Engineer: The target is a DUF503 domain-containing protein from an Acidimicrobiia bacterium: MDARALEVGLRLSNVHSLKAKRSVVRHVITDLHKAFPHIGIAEVDHQDQWQRATLGLALVAQRPGMLDRVTQEITRFLDRRPDVELLSIAAAYLDPEA

The starting binder is a nanobody, numbered sequentially along its chain: QVQLQESGGGLVQAGGSLRLSCAASERISRLFILGWFRQGPGKEREFAAAISWPGDRTYYADSVKGRFTISRDNDKNTVYLQMNSLKPDDTAVYYCAASHTFYYRLRDSPENYDYWGQGTQVTVSS

Here is the predicted structure of the unmutated complex.
């Protein structure tokens, strides 16, 4: 069993209130859960900024390479969205062999 | 402790080609960005090219665009820099660099790369 944490930095350039930001972030999280029903998702930083959001994602897989595939799919999913811009993506892993 | 080892440097005449290799000590899928920087005599390191693992995107400095091609082989944990149409101004020590964090707009900044190779010399004679 392997686990990976992703930290994803996003920009929300057309957002002008915290309420508007929270709505966009909620929709992104909902769409991620629909597309990847087994990942854990939380906003983990920048909660008080209108144009930034940081999402923490938790991925678990049983086979080598499945974490890699899901990571690539999540990245493409976010990159195709018009409502957010990817600023950064970082991996931390909880692989016992790491 | 990611280790990066460059190879493939040497002396070449202007107009020639070289291919640099960078072997990584861990899976490239854990290195979200790998790139090449170069440092000419008396200059600061400057960005040449990078390849992201997420999204499989490539990036080039304007000075090398169209002449250099970055690619990777995940099975060999190796990134390549194919350098064509070399000019004397390309003479530099070329460094491989990598990080677990990919900053989409700041990929050309050396401070955003955590791991560095020892460098390989490329000399282009006129």
């Amino acid at each position: 069993m392997d686990a990976r944490a992703l930290e994803v930095g996003l920009r929300l350039s057309n957002v002008h209130s915290l309420k508007a930001k929270r709505s966009v972030v909620r929709h992104v999280i909902t769409d991620l859960h629909k597309a990847f029903p087994h990942i854990g998702i939380a906003e983990v930083d920048h909660q008080d900024q209108w144009q930034r959001a940081t999402l923490g994602l938790a991925l678990v897989a049983q086979r080598p390479g499945m974490l890699d595939r899901v990571t690539q799919e999540i990245t493409r999913f976010l990159d195709r969205r018009p409502d957010v811009e990817l600023l950064s993506i970082a991996a931390a892993y909880l692989d016992p062999e790491a | 402790q990611v280790q990066l080892q460059e190879s493939g440097g040497g002396l070449v005449q202007a107009g020639g080609s070289l291919r640099l290799s960078c072997a990584a000590s861990e899976r490239i899928s854990r290195l979200f960005i790998l790139g090449w920087f170069r440092q000419g005599p008396g200059k600061e390191r400057e960005f040449a090219a990078a390849i992201s693992w997420p999204g499989d995107r490539t990036y080039y400095a304007d000075s090398v665009k169209g002449r250099f091609t970055i690619s990777r082989d995940n099975d060999k944990n190796t990134v390549y820099l194919q350098m064509n149409s070399l000019k004397p101004d390309d003479t530099a020590v070329y460094y491989c660099a990598a990080s677990h964090t990919f900053y989409y707009r700041l990929r050309d900044s050396p401070e955003n790369y955590d791991y560095w190779g020892q460098g390989t010399q490329v000399t282009v004679s006129s």

Analyst: All structures and binding changes here are computed predictions, not measurements.

Engineer: Is the binder mutant Arg57Tyr worth synthesizing for tighter binding?

Analyst: No, it is predicted to bind far worse. Arg57 in CDR2 forms a salt bridge with target Asp79, which neutral tyrosine cannot replace. That may explain the loss, though the mutant has no reliable modelled structure.

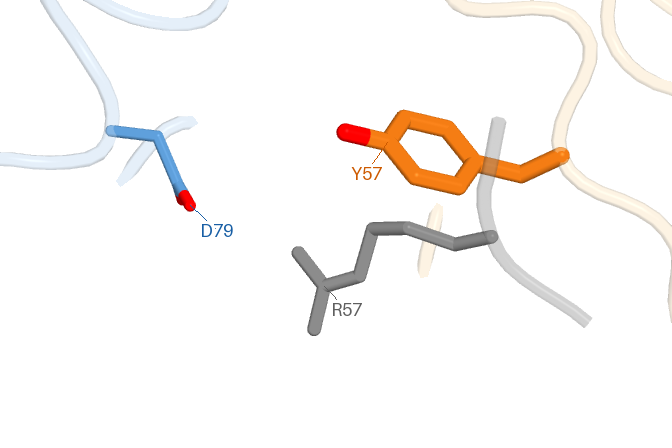
Arg57Tyr beside target Asp79, with the old side chain gray, the new one orange and the target blue. Dashes in these pictures mark polar contacts in a single prediction; the discussion ignores those that don't recur across predictions.

Engineer: Judge Trp53Ser, Pro54Thr and Tyr104Leu together: does binding drop?

Analyst: Yes, predicted binding drops steeply. In the parent sequence, CDR2's Trp53 and Pro54 rest against a target helix, while CDR3's Tyr104 covers target strand residues Leu86 to Ile89. The mutant cannot be placed confidently, and no single mutation can be blamed.

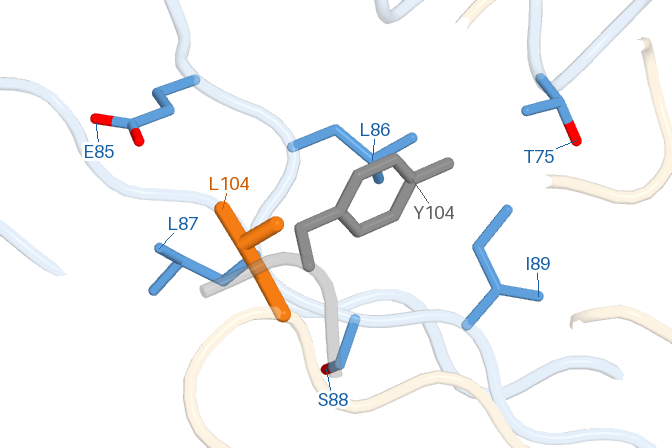
Tyr104Leu with target Thr75 and Glu85 to Ile89.

Engineer: Which way does Phe102Val shift affinity?

Analyst: Upward in the prediction, so this becomes the parent sequence. Either CDR3 residue touches target Ile89 and shares a backbone hydrogen bond with it. Valine favors strand geometry, which may suit that pairing. Binder Asp56 also gains a hydrogen bond to target Gln72, and binder Arg105 reaches target Leu87, although it nears the target's like-charged Arg11.

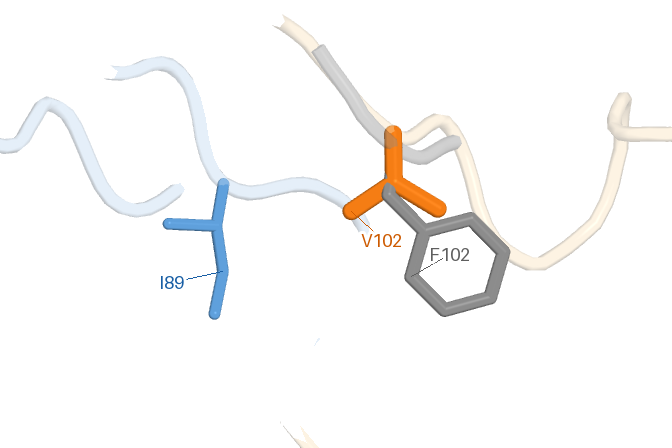
Phe102Val beside target Ile89.

Engineer: Quick check on Phe32Arg, Tyr103Phe and Tyr104Arg: gain, loss or wash?

Analyst: A large predicted loss. Phe32 in CDR1 contacts target Leu6, Ile89 and Ala91, and both tyrosines lie along the target strand. Charged arginines probably suit these largely nonpolar surfaces poorly, but the mutations come together and yield no dependable structure.

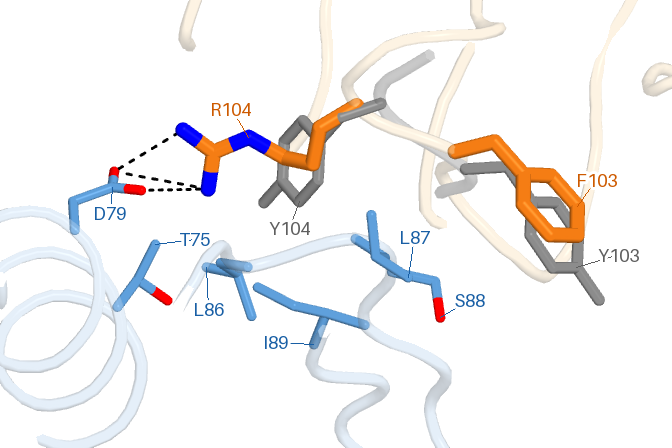
Tyr104Arg and Tyr103Phe along target Leu86 to Ile89.

Engineer: Evaluate the effect of Arg30Ser with Tyr104Phe.

Analyst: No discernible effect on predicted affinity, so neither is kept. Binder residue 30 still touches target Tyr93. Phe104 preserves tyrosine's strand contacts and backbone hydrogen bond to target Leu87, suggesting the hydroxyl is dispensable.

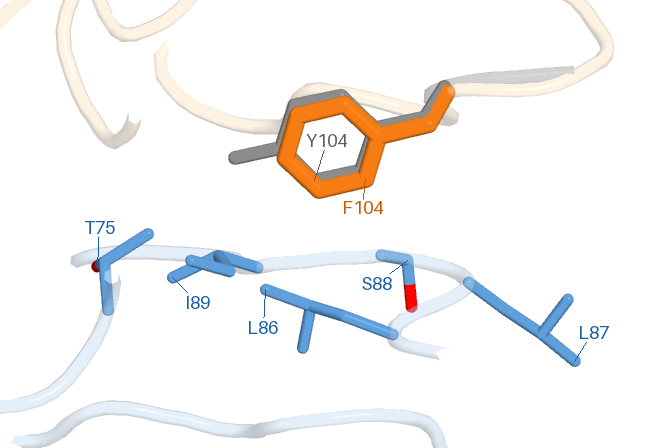
Tyr104Phe with target Thr75 and Leu86 to Ile89.

Engineer: Is Asp56Val with Arg105Lys worth making?

Analyst: Probably not; predicted binding is unchanged. Val56 gives up the hydrogen bond to target Gln72. Lys105 keeps the salt bridge to target Glu85 while leaving target Leu87 and Arg11, so reduced repulsion may offset lost contact.

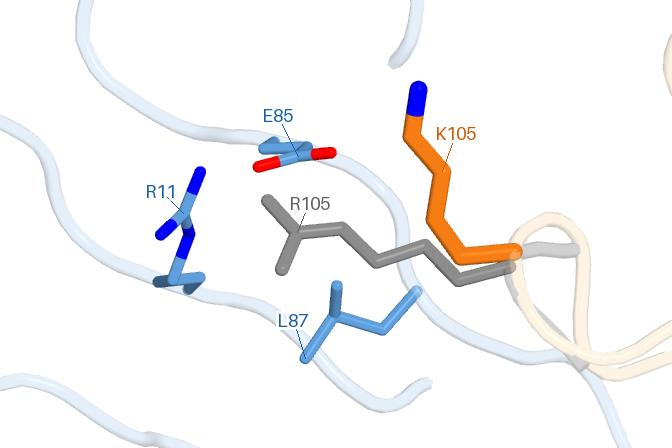
Arg105Lys among target Arg11, Glu85 and Leu87.

Engineer: Does binding drop with Trp53His?

Analyst: Yes, it is predicted to fall sharply. Tryptophan lies against target Asp68, Thr71 and Gln72, with a backbone hydrogen bond to Gln72; histidine touches only Asp68. Binder Ser29, Gly55 and Asp56 also lose hydrogen bonds to the helix, so the cost may reflect this wider disturbance.

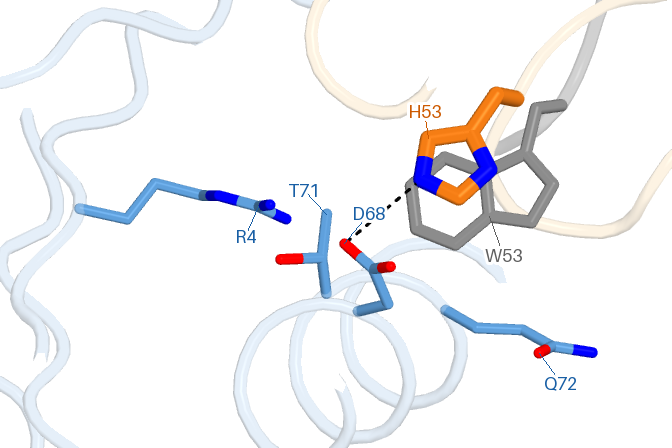
Trp53His with target Arg4, Asp68, Thr71 and Gln72.

Engineer: Predict the direction for Asp56Gln with Thr101Asp.

Analyst: Downward; affinity is expected to drop. Gln56 loses the hydrogen bond to target Gln72. Asp101 stays against target Ala90 and adds a hydrogen bond to target Ala91's backbone, but binder His100 loses its own there. Binder Arg30 and Tyr104 also release target Tyr93 and Ile89, respectively. The new bond apparently cannot compensate.

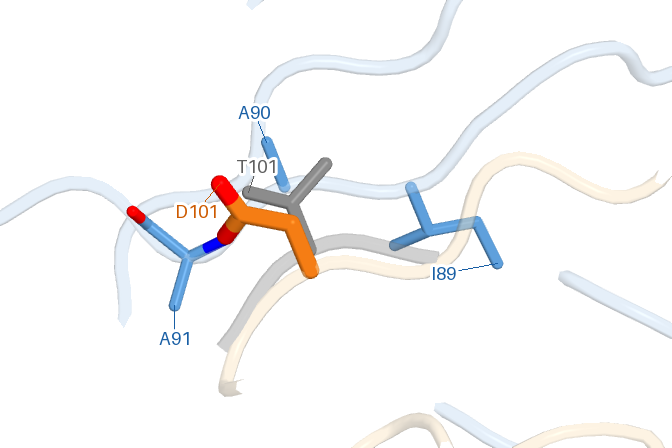
Thr101Asp beside target Ile89, Ala90 and Ala91.

Engineer: Val102His with Tyr103Thr: gain, loss or wash?

Analyst: A heavy predicted loss. His102 keeps the backbone bond to target Ile89 but no longer nestles against it, and Thr103 only grazes target Ser88, where tyrosine sits snugly. Binder Tyr104 and Arg105 lose strand contacts too, suggesting the pair loosens CDR3.

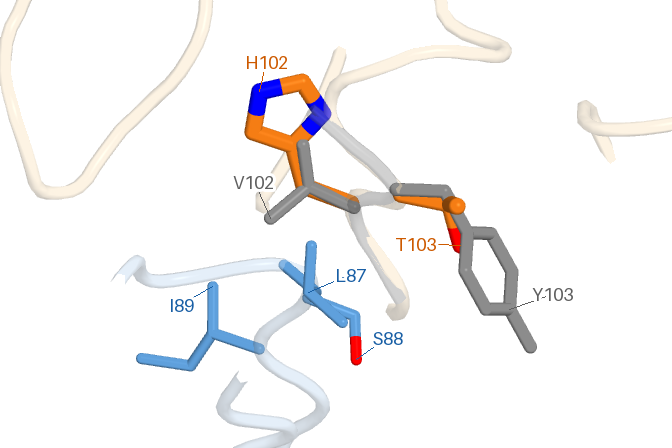
Val102His and Tyr103Thr along target Leu87, Ser88 and Ile89.

Engineer: What effect does Gly55Leu have?

Analyst: Predicted affinity increases, and the mutation joins the parent sequence. Binder residues 55 and 56 lose their hydrogen bonds to target Gln72, but leucine settles against target Thr75, Arg76 and Asp79. It probably covers the carbon-rich parts of those helix side chains, which glycine cannot reach.

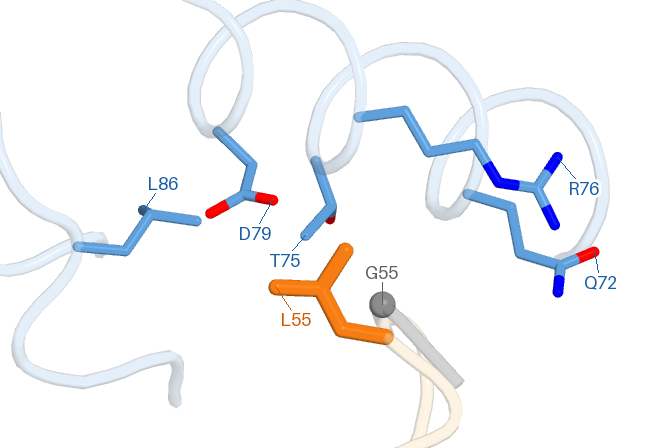
Gly55Leu with target Gln72, Thr75, Arg76 and Asp79.

Engineer: Is Leu55Phe worth synthesizing?

Analyst: No, predicted binding is much weaker. Phenylalanine meets the same target residues, Thr75, Arg76 and Asp79, so the contacts do not explain it. A rigid ring may simply fit less well.

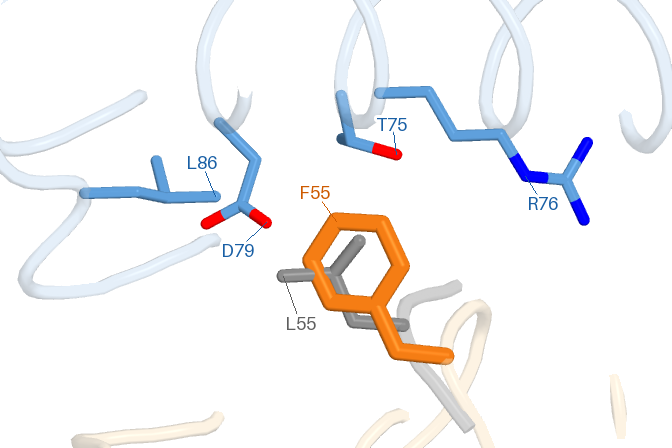
Leu55Phe with target Thr75, Arg76, Asp79 and Leu86.

Engineer: Judge Arg30Ser with Tyr104Phe on the current parent sequence: does binding drop?

Analyst: No, predicted binding climbs, and both are kept. Binder residue 30 trades a glancing contact with target Arg4 for one with Tyr93. Phe104 loses packing against target Leu87 but keeps the backbone bond. Binder Phe32 gains target Thr71 and binder Trp53 a backbone hydrogen bond to target Gln72, while binder Pro54 and Arg105 shed contacts. The pair is neutral without Leu55, so its benefit seems to depend on context.

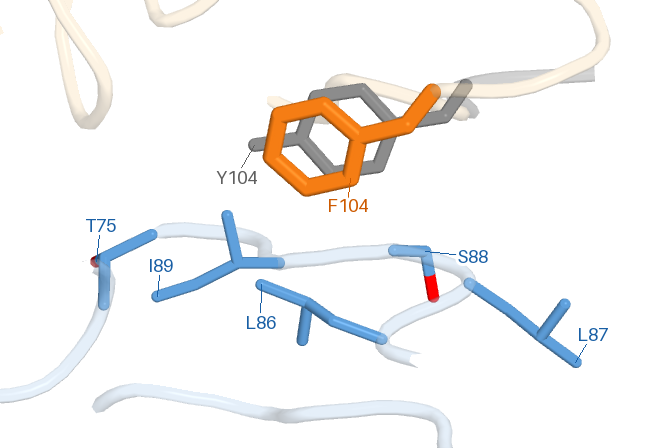
Tyr104Phe beside target Leu86 to Ile89 and Thr75.

Engineer: Which way does Phe32Glu move affinity?

Analyst: Downward, by prediction. Phenylalanine spans target Leu6, Thr71, Ile89, Ala90 and Ala91, whereas glutamate retains only Ala91. A carboxylate is probably poor cover for this hydrophobic patch.

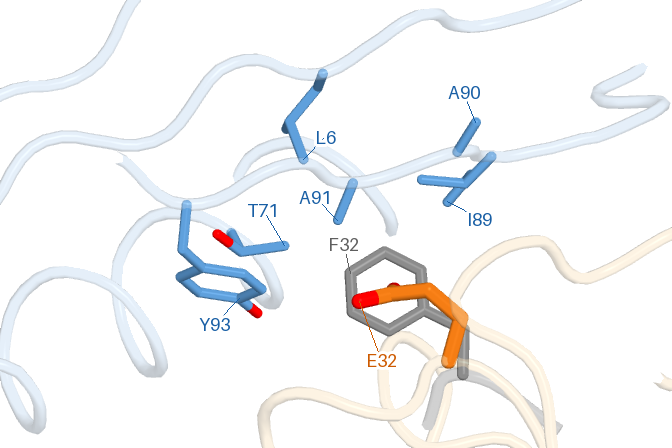
Phe32Glu with target Leu6, Thr71 and Ile89 to Ala91.

Engineer: Trp53Ile: gain, loss or wash?

Analyst: A predicted wash, so the parent sequence stands. Isoleucine gives up tryptophan's helix contacts and just brushes target Gln72. However, binder Arg27 and Ser29 settle against target Pro64 and Asp68, respectively, which may compensate. The large ring appears replaceable here.

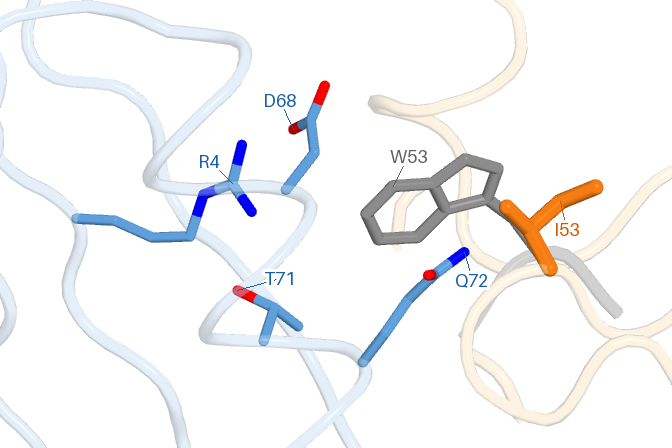
Trp53Ile with target Arg4, Asp68, Thr71 and Gln72.

Engineer: Evaluate Phe104Leu.

Analyst: Predicted affinity decreases. Leucine keeps the backbone bond and contact with target Leu86 and Ile89, but exchanges target Ser88 for Leu87. A flat aromatic ring may cover this strand better.

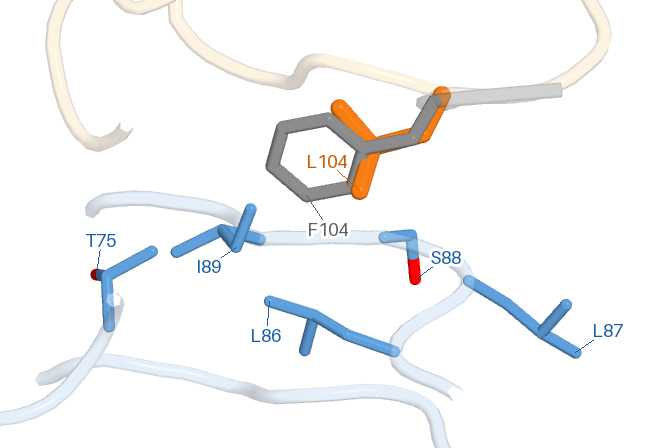
Phe104Leu with target Thr75 and Leu86 to Ile89.

Engineer: Is a mutant combining Trp53Ile, His100Tyr and Arg107Thr worth making?

Analyst: Likely yes; predicted binding improves, making it the parent sequence. Ile53 brings the same contact shifts as it does alone. Tyr100 keeps histidine's backbone bond to target Ala91, and binder residue 107 has no stable target contact either way. Since Trp53Ile alone is neutral, the gain presumably needs one or both CDR3 mutations, but the contacts do not show why.

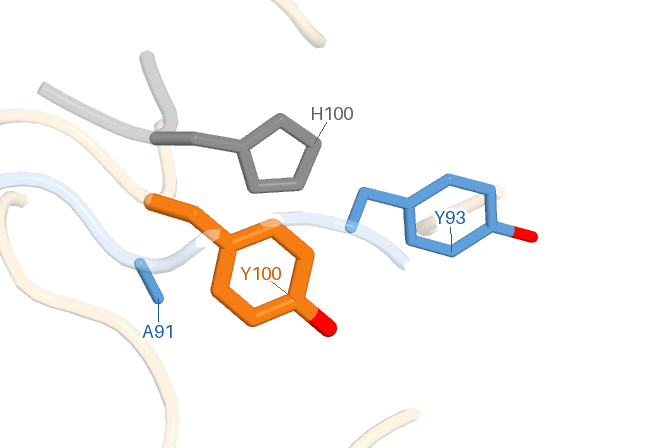
His100Tyr beside target Ala91 and Tyr93.

Engineer: Does binding drop with Phe32Glu, Leu55Gly and Tyr100His?

Analyst: Yes, predicted binding drops greatly. Glu32 again holds only target Ala91. Gly55 regains its backbone hydrogen bond to target Gln72 but forfeits leucine's helix packing, while His100 keeps its backbone pairing. Lost nonpolar contact on both strand and helix is a plausible cause.

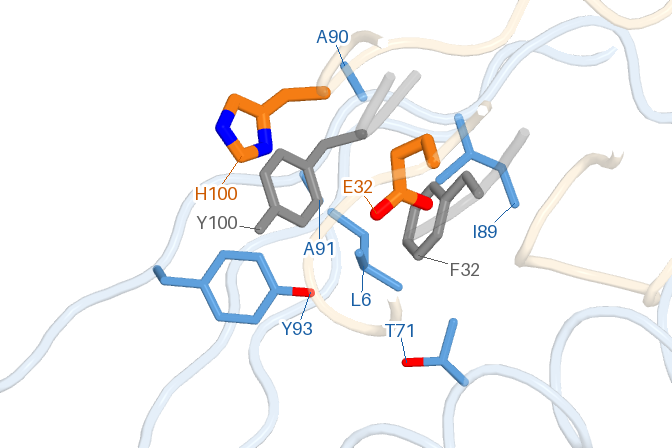
Phe32Glu and Tyr100His with target Leu6, Thr71, Ile89 to Ala91 and Tyr93.

Engineer: Which design is best overall?

Analyst: The one carrying Arg30Ser, Trp53Ile, Gly55Leu, His100Tyr, Phe102Val, Tyr104Phe and Arg107Thr. It has a confidently modelled interface and is predicted to bind far better than the start: QVQLQESGGGLVQAGGSLRLSCAASERISSLFILGWFRQGPGKEREFAAAISIPLDRTYYADSVKGRFTISRDNDKNTVYLQMNSLKPDDTAVYYCAASYTVYFRLTDSPENYDYWGQGTQVTVSS

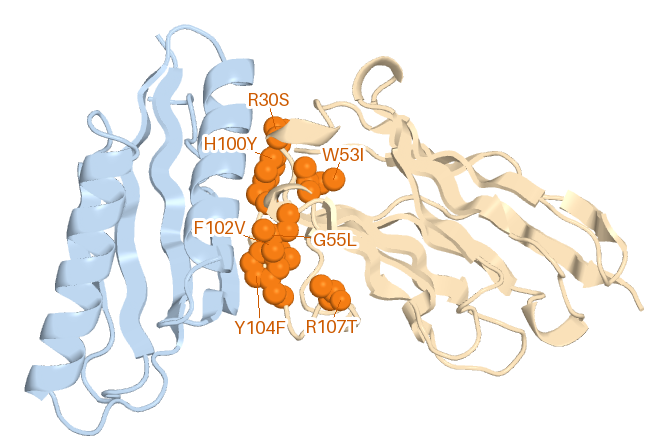
The final complex, with the target pale blue, the binder pale orange and side chains that differ from the start as orange spheres.

Engineer: What does this target want from a binder?

Analyst: The predictions favor a CDR3 that pairs with the target strand, with backbone hydrogen bonds from binder positions 100, 102 and 104 to target Ala91, Ile89 and Leu87. On the binder, they prefer valine at 102, an aromatic ring at 104, phenylalanine at 32 over the hydrophobic patch, and leucine at 55 against the helix. Binder Arg57 and a positive side chain at 105 meet target Asp79 and Glu85.

They disfavor glutamate at binder position 32, histidine at 53, phenylalanine at 55, tyrosine at 57 and leucine at 104. They also support revisiting neutral mutations, which can help once another part of the interface changes.